The target is a putative tail fiber assembly protein from Enterobacterales, possibly just one domain of it.

Target sequence: MGKMRVAGADGLPAWGDIPPAPPPTLEQLQQQAESQKWSLIQPIRGKIEPLQDAVYLNIATDEEIVALTEWHRYRLALYRVDCTTAPDVQWPEQPK

Starting minibinder: SEREREIVSDILEDAAFTVIIRVRKSGRRFSDREIYELARRTLKERRRDLPTEEVKELFRRRYREEFERVERRALELQRRRRR

Every structure and outcome here comes from a model's prediction of the interface, not from an experiment.

Problem: How does a mutant of the starting binder with Glu6→Gln, Glu13→Ser and Asp49→Glu fare?

Solution: Predicted binding is stronger, and this mutant becomes the reference. In helix 1, Ser13 gives up the glutamate's salt bridges to target Arg45 and Arg75 but still hydrogen-bonds to target Gln52. Gln6 only grazes the target, while Glu49 in helix 2 keeps the aspartate's contacts with target Leu76 and Arg80. The contacts do not explain the gain.

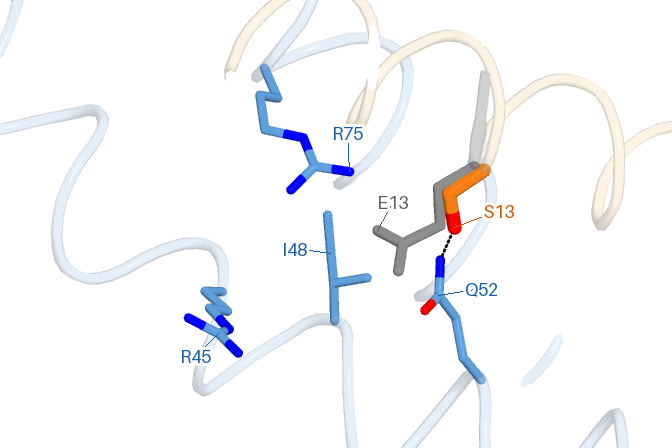
Glu13→Ser beside target Arg45, Gln52 and Arg75, with the old side chain gray, the new one orange and target residues blue. The close-ups each come from a single predicted structure, whose polar contacts are dashed; a bond that most other predictions lack is treated as absent in the text.

Problem: What follows from Ile11→Arg, Glu49→Gln and Arg81→Ala?

Solution: The mutant scores below the reference in the prediction. None of the new residues holds a steady contact. Position 49 loses target Leu76 and Arg80, and position 11 its light touch on target Leu76 and Tyr79, a nonpolar patch that probably suits arginine poorly.

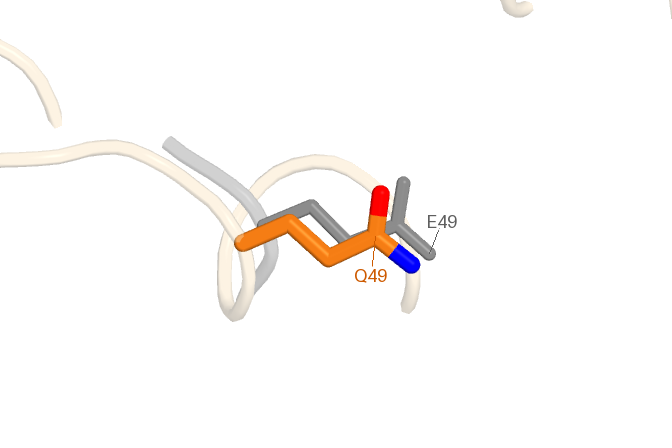
Glu49→Gln, with the old binder laid onto the new pose and no target residue near enough to draw.

Problem: What about Ile11→Phe with Glu49→Lys?

Solution: Computed binding is about level, so the reference stays. The larger Phe11 packs against target Leu76 and Tyr79, while Lys49 loses Leu76 and only brushes the like-charged target Arg80. Better packing at one site may offset the loss at the other.

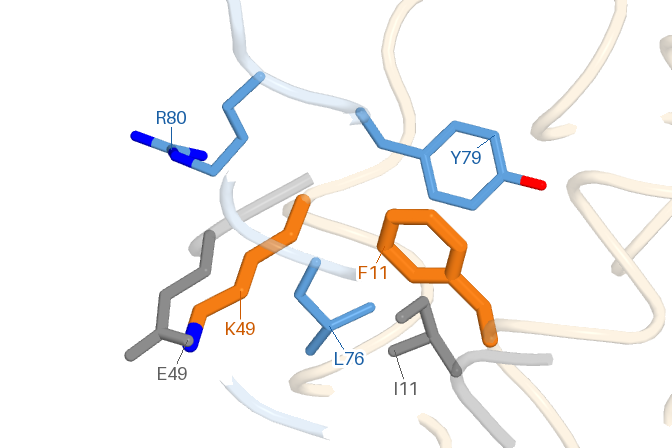
Ile11→Phe and Glu49→Lys with target Leu76, Tyr79 and Arg80.

Problem: How do Gln6→Arg and Asp10→Tyr affect the complex?

Solution: They bring a large predicted loss, and the model cannot place the binder with confidence. In the reference, Asp10 forms a salt bridge with target Arg75 and a hydrogen bond with target Tyr79. Tyrosine removes that charge and adds bulk, while Arg6 adds positive charge nearby. Either could be responsible.

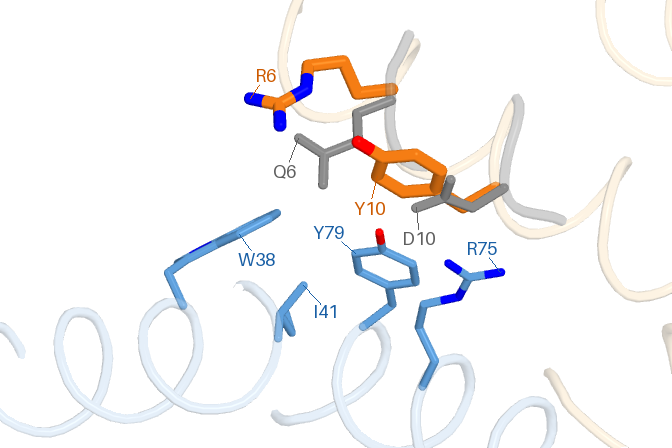
Asp10→Tyr and Gln6→Arg laid onto the reference pose, near target Trp38, Ile41, Arg75 and Tyr79.

Problem: What do Gln6→Asp, Asp10→Glu and Arg24→Tyr do?

Solution: By the model, this mutant is far less likely to bind, and its pose is uncertain. Glu10 keeps the charge but reaches farther, which may fit target Arg75 and Tyr79 less well. The edits also remove the arginine that hydrogen-bonded to target Asn58 and Ala60, so the cause is unresolved.

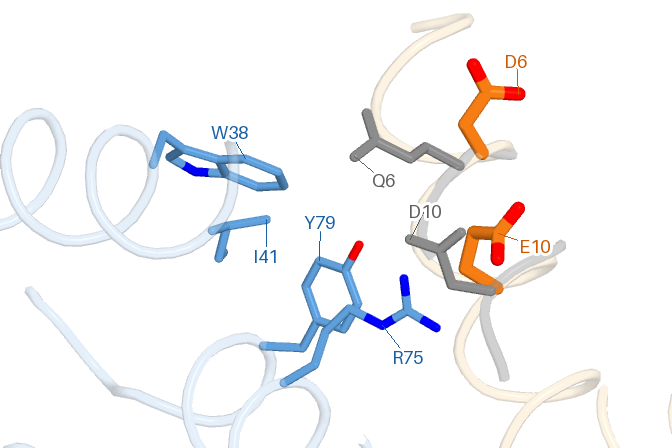
Asp10→Glu and Gln6→Asp overlaid on the reference pose, with target Trp38, Ile41, Arg75 and Tyr79.

Problem: Where do Ile21→Lys, Arg24→Ile and Pro51→Trp lead?

Solution: Computed binding goes down sharply, with no reliable pose. Ile21 lay against target Ile65, an unpromising neighbor for a charged lysine. Ile24 cannot make the arginine's hydrogen bonds, and tryptophan replaces a compact loop proline that rested on target Tyr79 and Arg80.

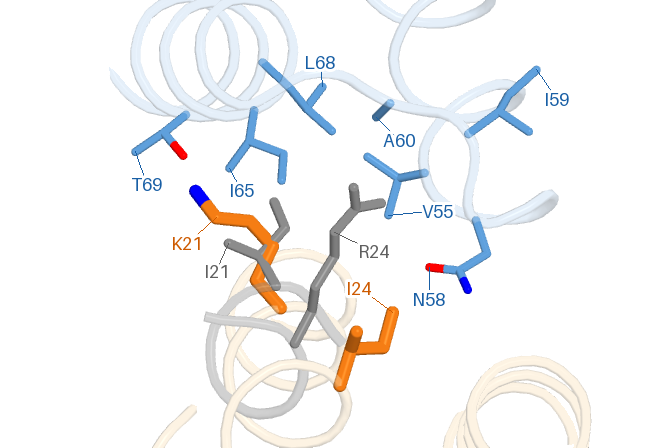
Arg24→Ile and Ile21→Lys laid onto the reference pose, near target Val55, Asn58, Ala60 and Ile65.

Problem: What is the effect of Ile7→Ala with Phe17→Gly?

Solution: This is a predicted gain, and the mutant becomes the reference. Ala7 keeps target Tyr79 but loses Trp38, and Gly17 gives up the ring's packing on target Gln52, Val55, Tyr56 and Leu68. New contacts appear nearby: binder Ser13 adds a backbone hydrogen bond with target Gln52, Thr18 hydrogen-bonds to target His72, and Ile20 packs on target Val55. Less bulk may let helix 1 settle more snugly.

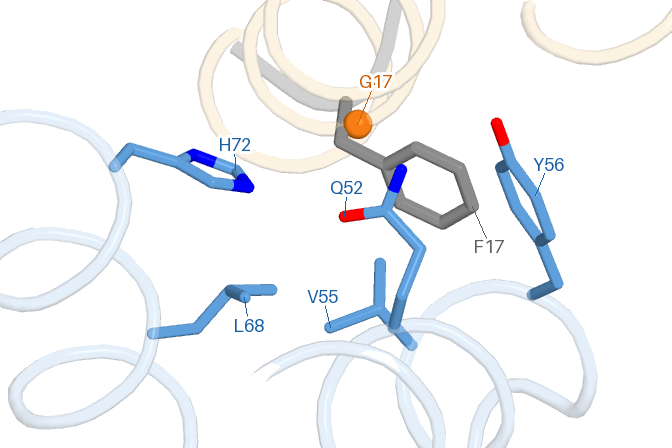
Phe17→Gly among target Gln52, Val55, Tyr56, Leu68 and His72.

Problem: How does the binder respond to Pro51→Lys and Leu77→Ala?

Solution: Predicted binding is much weaker. Lys51 gains a hydrogen bond to the backbone of target Arg80, and Ala77 in helix 3 grazes target Tyr56 and Asn58, but binder Thr18 loses its bond to target His72. These shifts hardly explain so large a drop. The proline may have been shaping its loop.

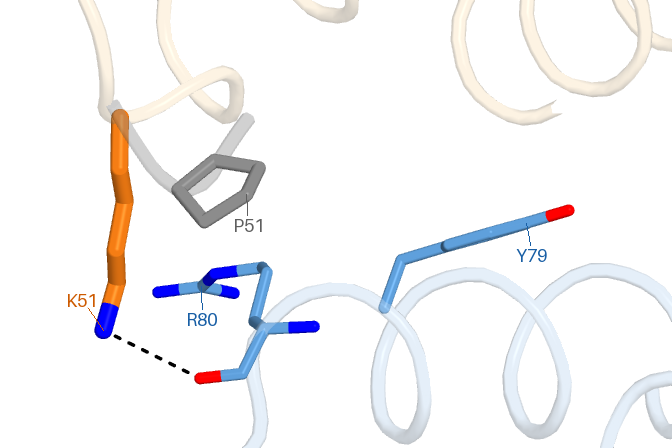
Pro51→Lys beside target Tyr79 and Arg80.

Problem: What comes of Ile20→Leu, Arg24→Val and Glu71→Ile?

Solution: The model finds this mutant more likely to bind, making it the new reference. Leu20 keeps target Tyr56 but loses Val55, Val24 drops the hydrogen bond to target Ala60, and Ile71 has no steady contact. Helix 3, however, engages more: binder Glu76 and Arg80 pack on target Tyr56, and Leu77 on target Val55. That may account for the gain, though no single edit can be credited.

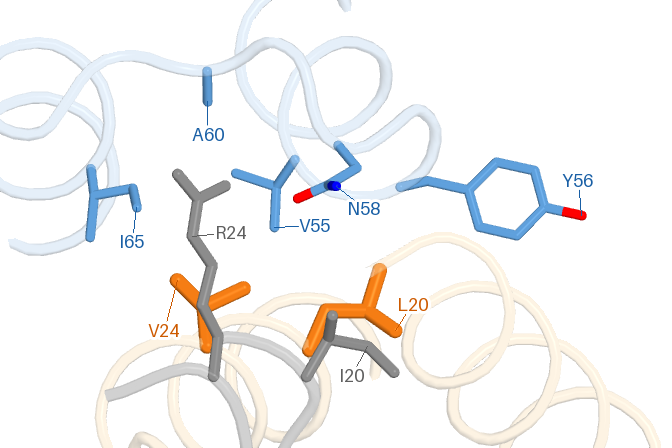
Arg24→Val and Ile20→Leu with target Val55, Tyr56, Asn58, Ala60 and Ile65.

Problem: How do Thr18→Lys, Lys25→Tyr and Glu76→Val compare with the reference?

Solution: The mutant scores far below it in the prediction. Tyr25 packs and hydrogen-bonds extensively around target Val55, Asn58 and Ala60, where lysine only grazed target Ile65. But Lys18 loses the hydrogen bond to target His72, and binder positions 76 and 80 both let go of target Tyr56. The new contacts apparently cannot make up for a loosened helix 3.

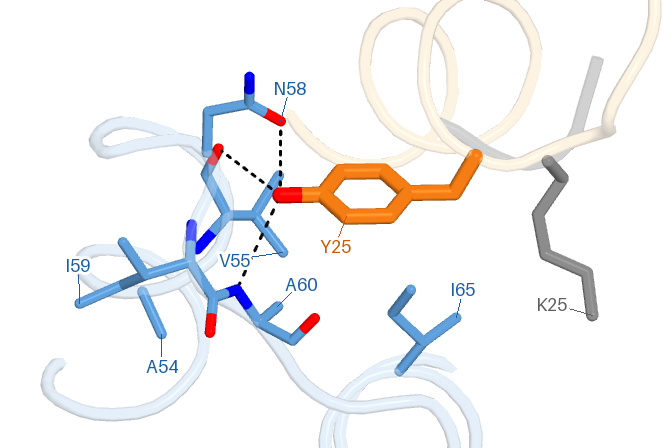
Lys25→Tyr near target Val55, Asn58, Ile59, Ala60 and Ile65.

Problem: What happens with Arg73→Trp and Arg80→Trp in helix 3?

Solution: Computed binding drops steeply. Trp73 still packs on target Tyr56, but Trp80 keeps only target Leu57, losing the arginine's hydrogen bond to the Tyr56 backbone and its packing on Tyr56 and Asn58. Binder Glu76 and Leu77 lose packing too. A long, flexible hydrogen-bond donor seems to suit position 80 better than a rigid ring.

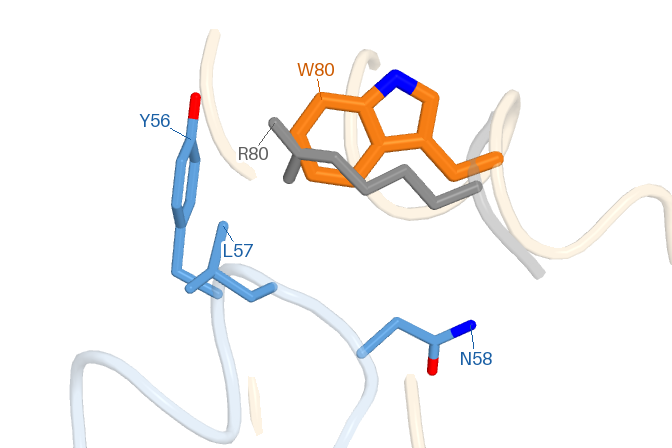
Arg80→Trp beside target Tyr56, Leu57 and Asn58.

Problem: What do Arg3→Lys, Gly17→Arg and Glu49→Asp bring?

Solution: The predicted loss is large, and no dependable pose emerges. Gly17 lay near target Gln52 and His72, where arginine may crowd the helix, although phenylalanine was accommodated in earlier designs. The other edits keep their charges but alter the side chains resting on target Trp38 and Leu76.

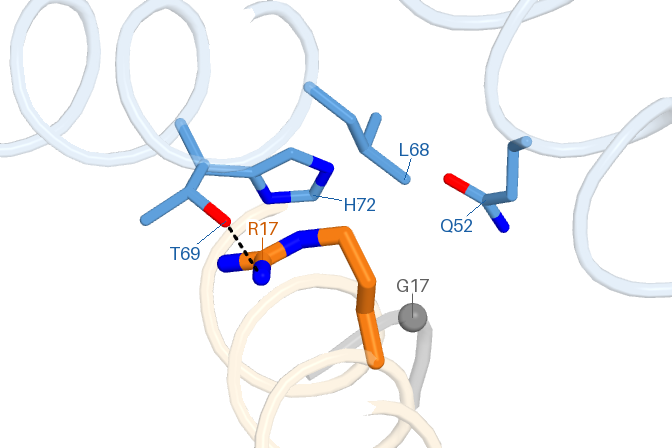
Gly17→Arg with target Gln52, Leu68, Thr69 and His72.

Problem: How does a mutant with Ile21→Phe, Glu49→Ile and Arg73→Ile do?

Solution: It is much less likely to bind, by the model. Phe21 keeps target Ile65 but trades Leu68 for Thr69. Ile49 packs more widely without the backbone hydrogen bond to target Arg80, and Ile73 stays on target Tyr56. Binder Ser13 and Thr18 lose hydrogen bonds to target Gln52 and His72, suggesting that the ring at 21 nudges helix 1 aside.

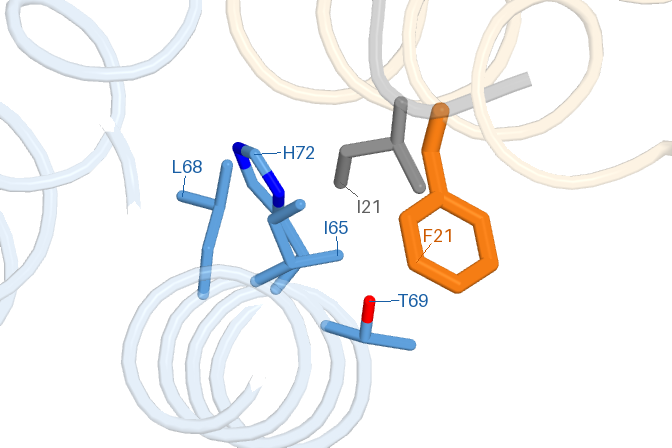
Ile21→Phe among target Ile65, Leu68, Thr69 and His72.

Problem: What results from Arg3→Tyr, Leu20→Val and Leu50→Gln?

Solution: Predicted binding is far weaker. Tyr3 and Val20 preserve packing on target Trp38 and Tyr56, while Gln50 loses a faint touch on target Arg80. Binder Glu49 exchanges its backbone hydrogen bond and its target Leu76 contact for a salt bridge and packing with Arg80, and binder Thr18 loses its bond to target His72. The contacts leave the size of the loss unexplained.

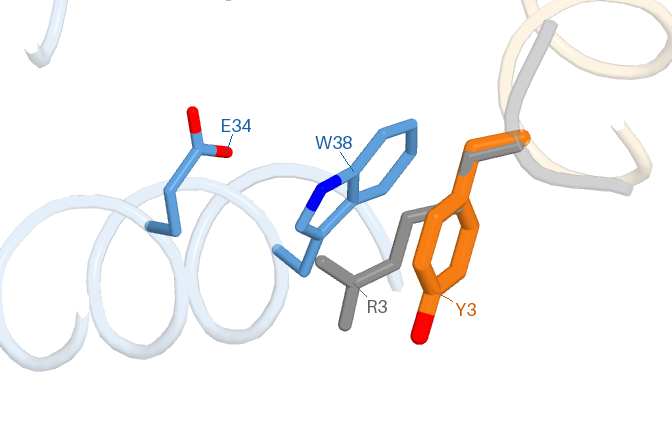
Arg3→Tyr next to target Glu34 and Trp38.

Problem: What is the outcome of Thr18→Ile with Arg73→Lys?

Solution: Computed binding barely moves, and the reference is kept. Ile18 packs against target His72 instead of hydrogen-bonding to it, Lys73 stays on target Tyr56, and binder Arg46 picks up target His72 and Leu76. The Thr18 hydrogen bond therefore looks replaceable, so its loss alone is unlikely to explain the earlier drops.

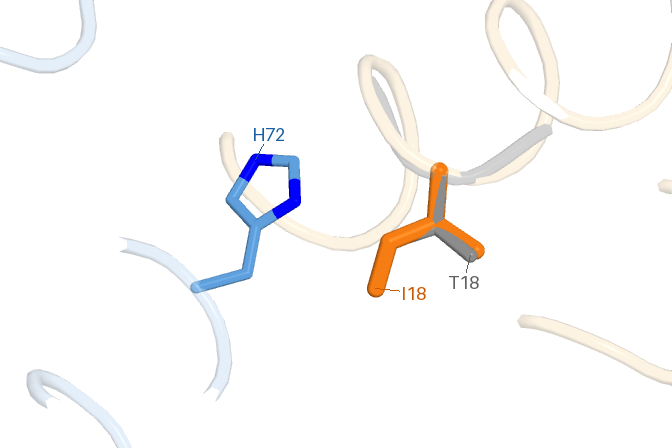
Thr18→Ile beside target His72.

Problem: How do Asp10→Glu, Glu49→Asp and Arg80→Glu play out?

Solution: Computed binding goes down a long way. Glu10 keeps the salt bridges to target Arg45 and Arg75 but no longer packs on target Tyr79. Asp49 forms a salt bridge with target Arg80 and leaves Leu76. Glu80 cannot donate the arginine's hydrogen bond to target Tyr56, and binder Glu76 and Leu77 lose their packing, again pointing to helix 3.

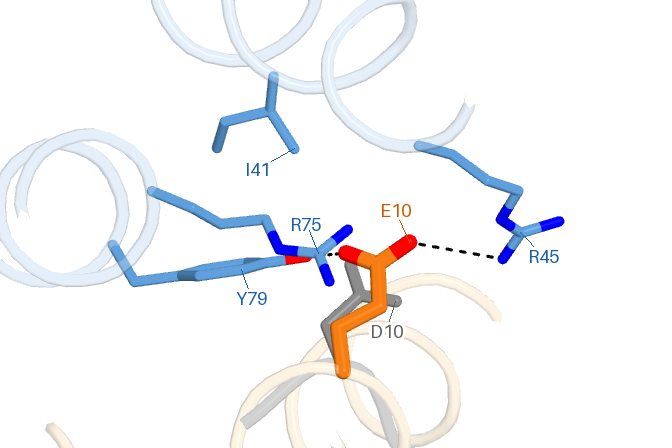
Asp10→Glu with target Ile41, Arg45, Arg75 and Tyr79.

Problem: What about Arg3→Glu, Asp14→Arg and Glu49→Phe?

Solution: The mutant scores far below the reference, with no trustworthy predicted pose. Asp14 packed on target His72 and formed a salt bridge with target Arg75, which an arginine would probably repel. The contacts of binder positions 3 and 49 with target Trp38 and Leu76 may suffer as well.

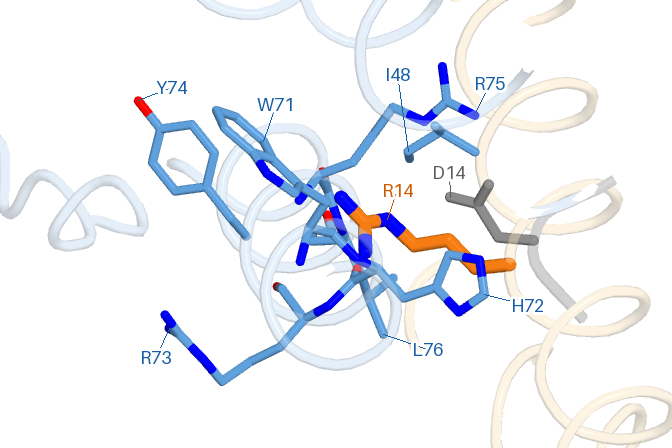
Asp14→Arg laid onto the reference pose, near target His72, Arg75 and Leu76.

The best design overall is the last reference, with far stronger predicted binding than the start and a confidently modelled interface. It carries Glu6→Gln, Ile7→Ala, Glu13→Ser, Phe17→Gly, Ile20→Leu, Arg24→Val, Asp49→Glu and Glu71→Ile.

Final sequence: SERERQAVSDILSDAAGTVLIRVVKSGRRFSDREIYELARRTLKERRRELPTEEVKELFRRRYREEFERVIRRALELQRRRRR

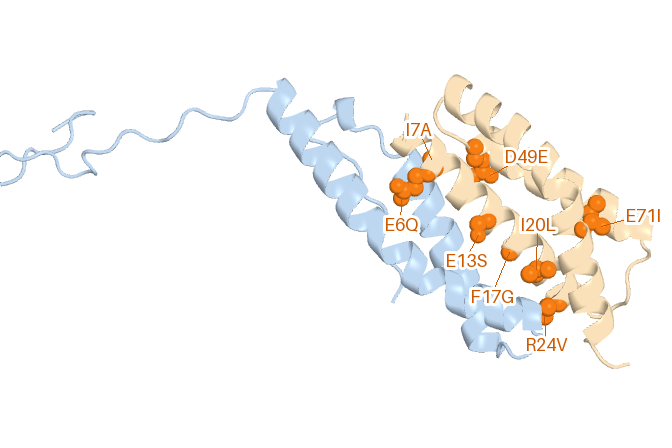
The final complex, with the target pale blue, the binder pale orange and side chains that differ from the start as orange spheres.

Because every edit came with others, the lessons for individual positions are inferences. Along helix 1, the predictions favor aspartates at binder positions 10 and 14 facing the target's Arg45 and Arg75, a small polar residue at 13 for target Gln52, and little bulk at 7 and 17. They favor nonpolar side chains at 11, 20 and 21, against target Leu76 and Tyr79, Tyr56, and Ile65 and Leu68 respectively. Position 18 accepts threonine or isoleucine against target His72.

Elsewhere, they favor keeping binder Arg3 on target Trp38, Glu49 on target Leu76 and Arg80, and Pro51 in its loop. Helix 3 does best with binder Arg73, Glu76, Leu77 and Arg80 gathered on the target's Val55 to Asn58 stretch. The predictions argue against positive charge at 14, lysine or phenylalanine at 21, replacing Asp10 or the binder's Arg80, and adding contacts in one place at the cost of helix 3's hold on target Tyr56.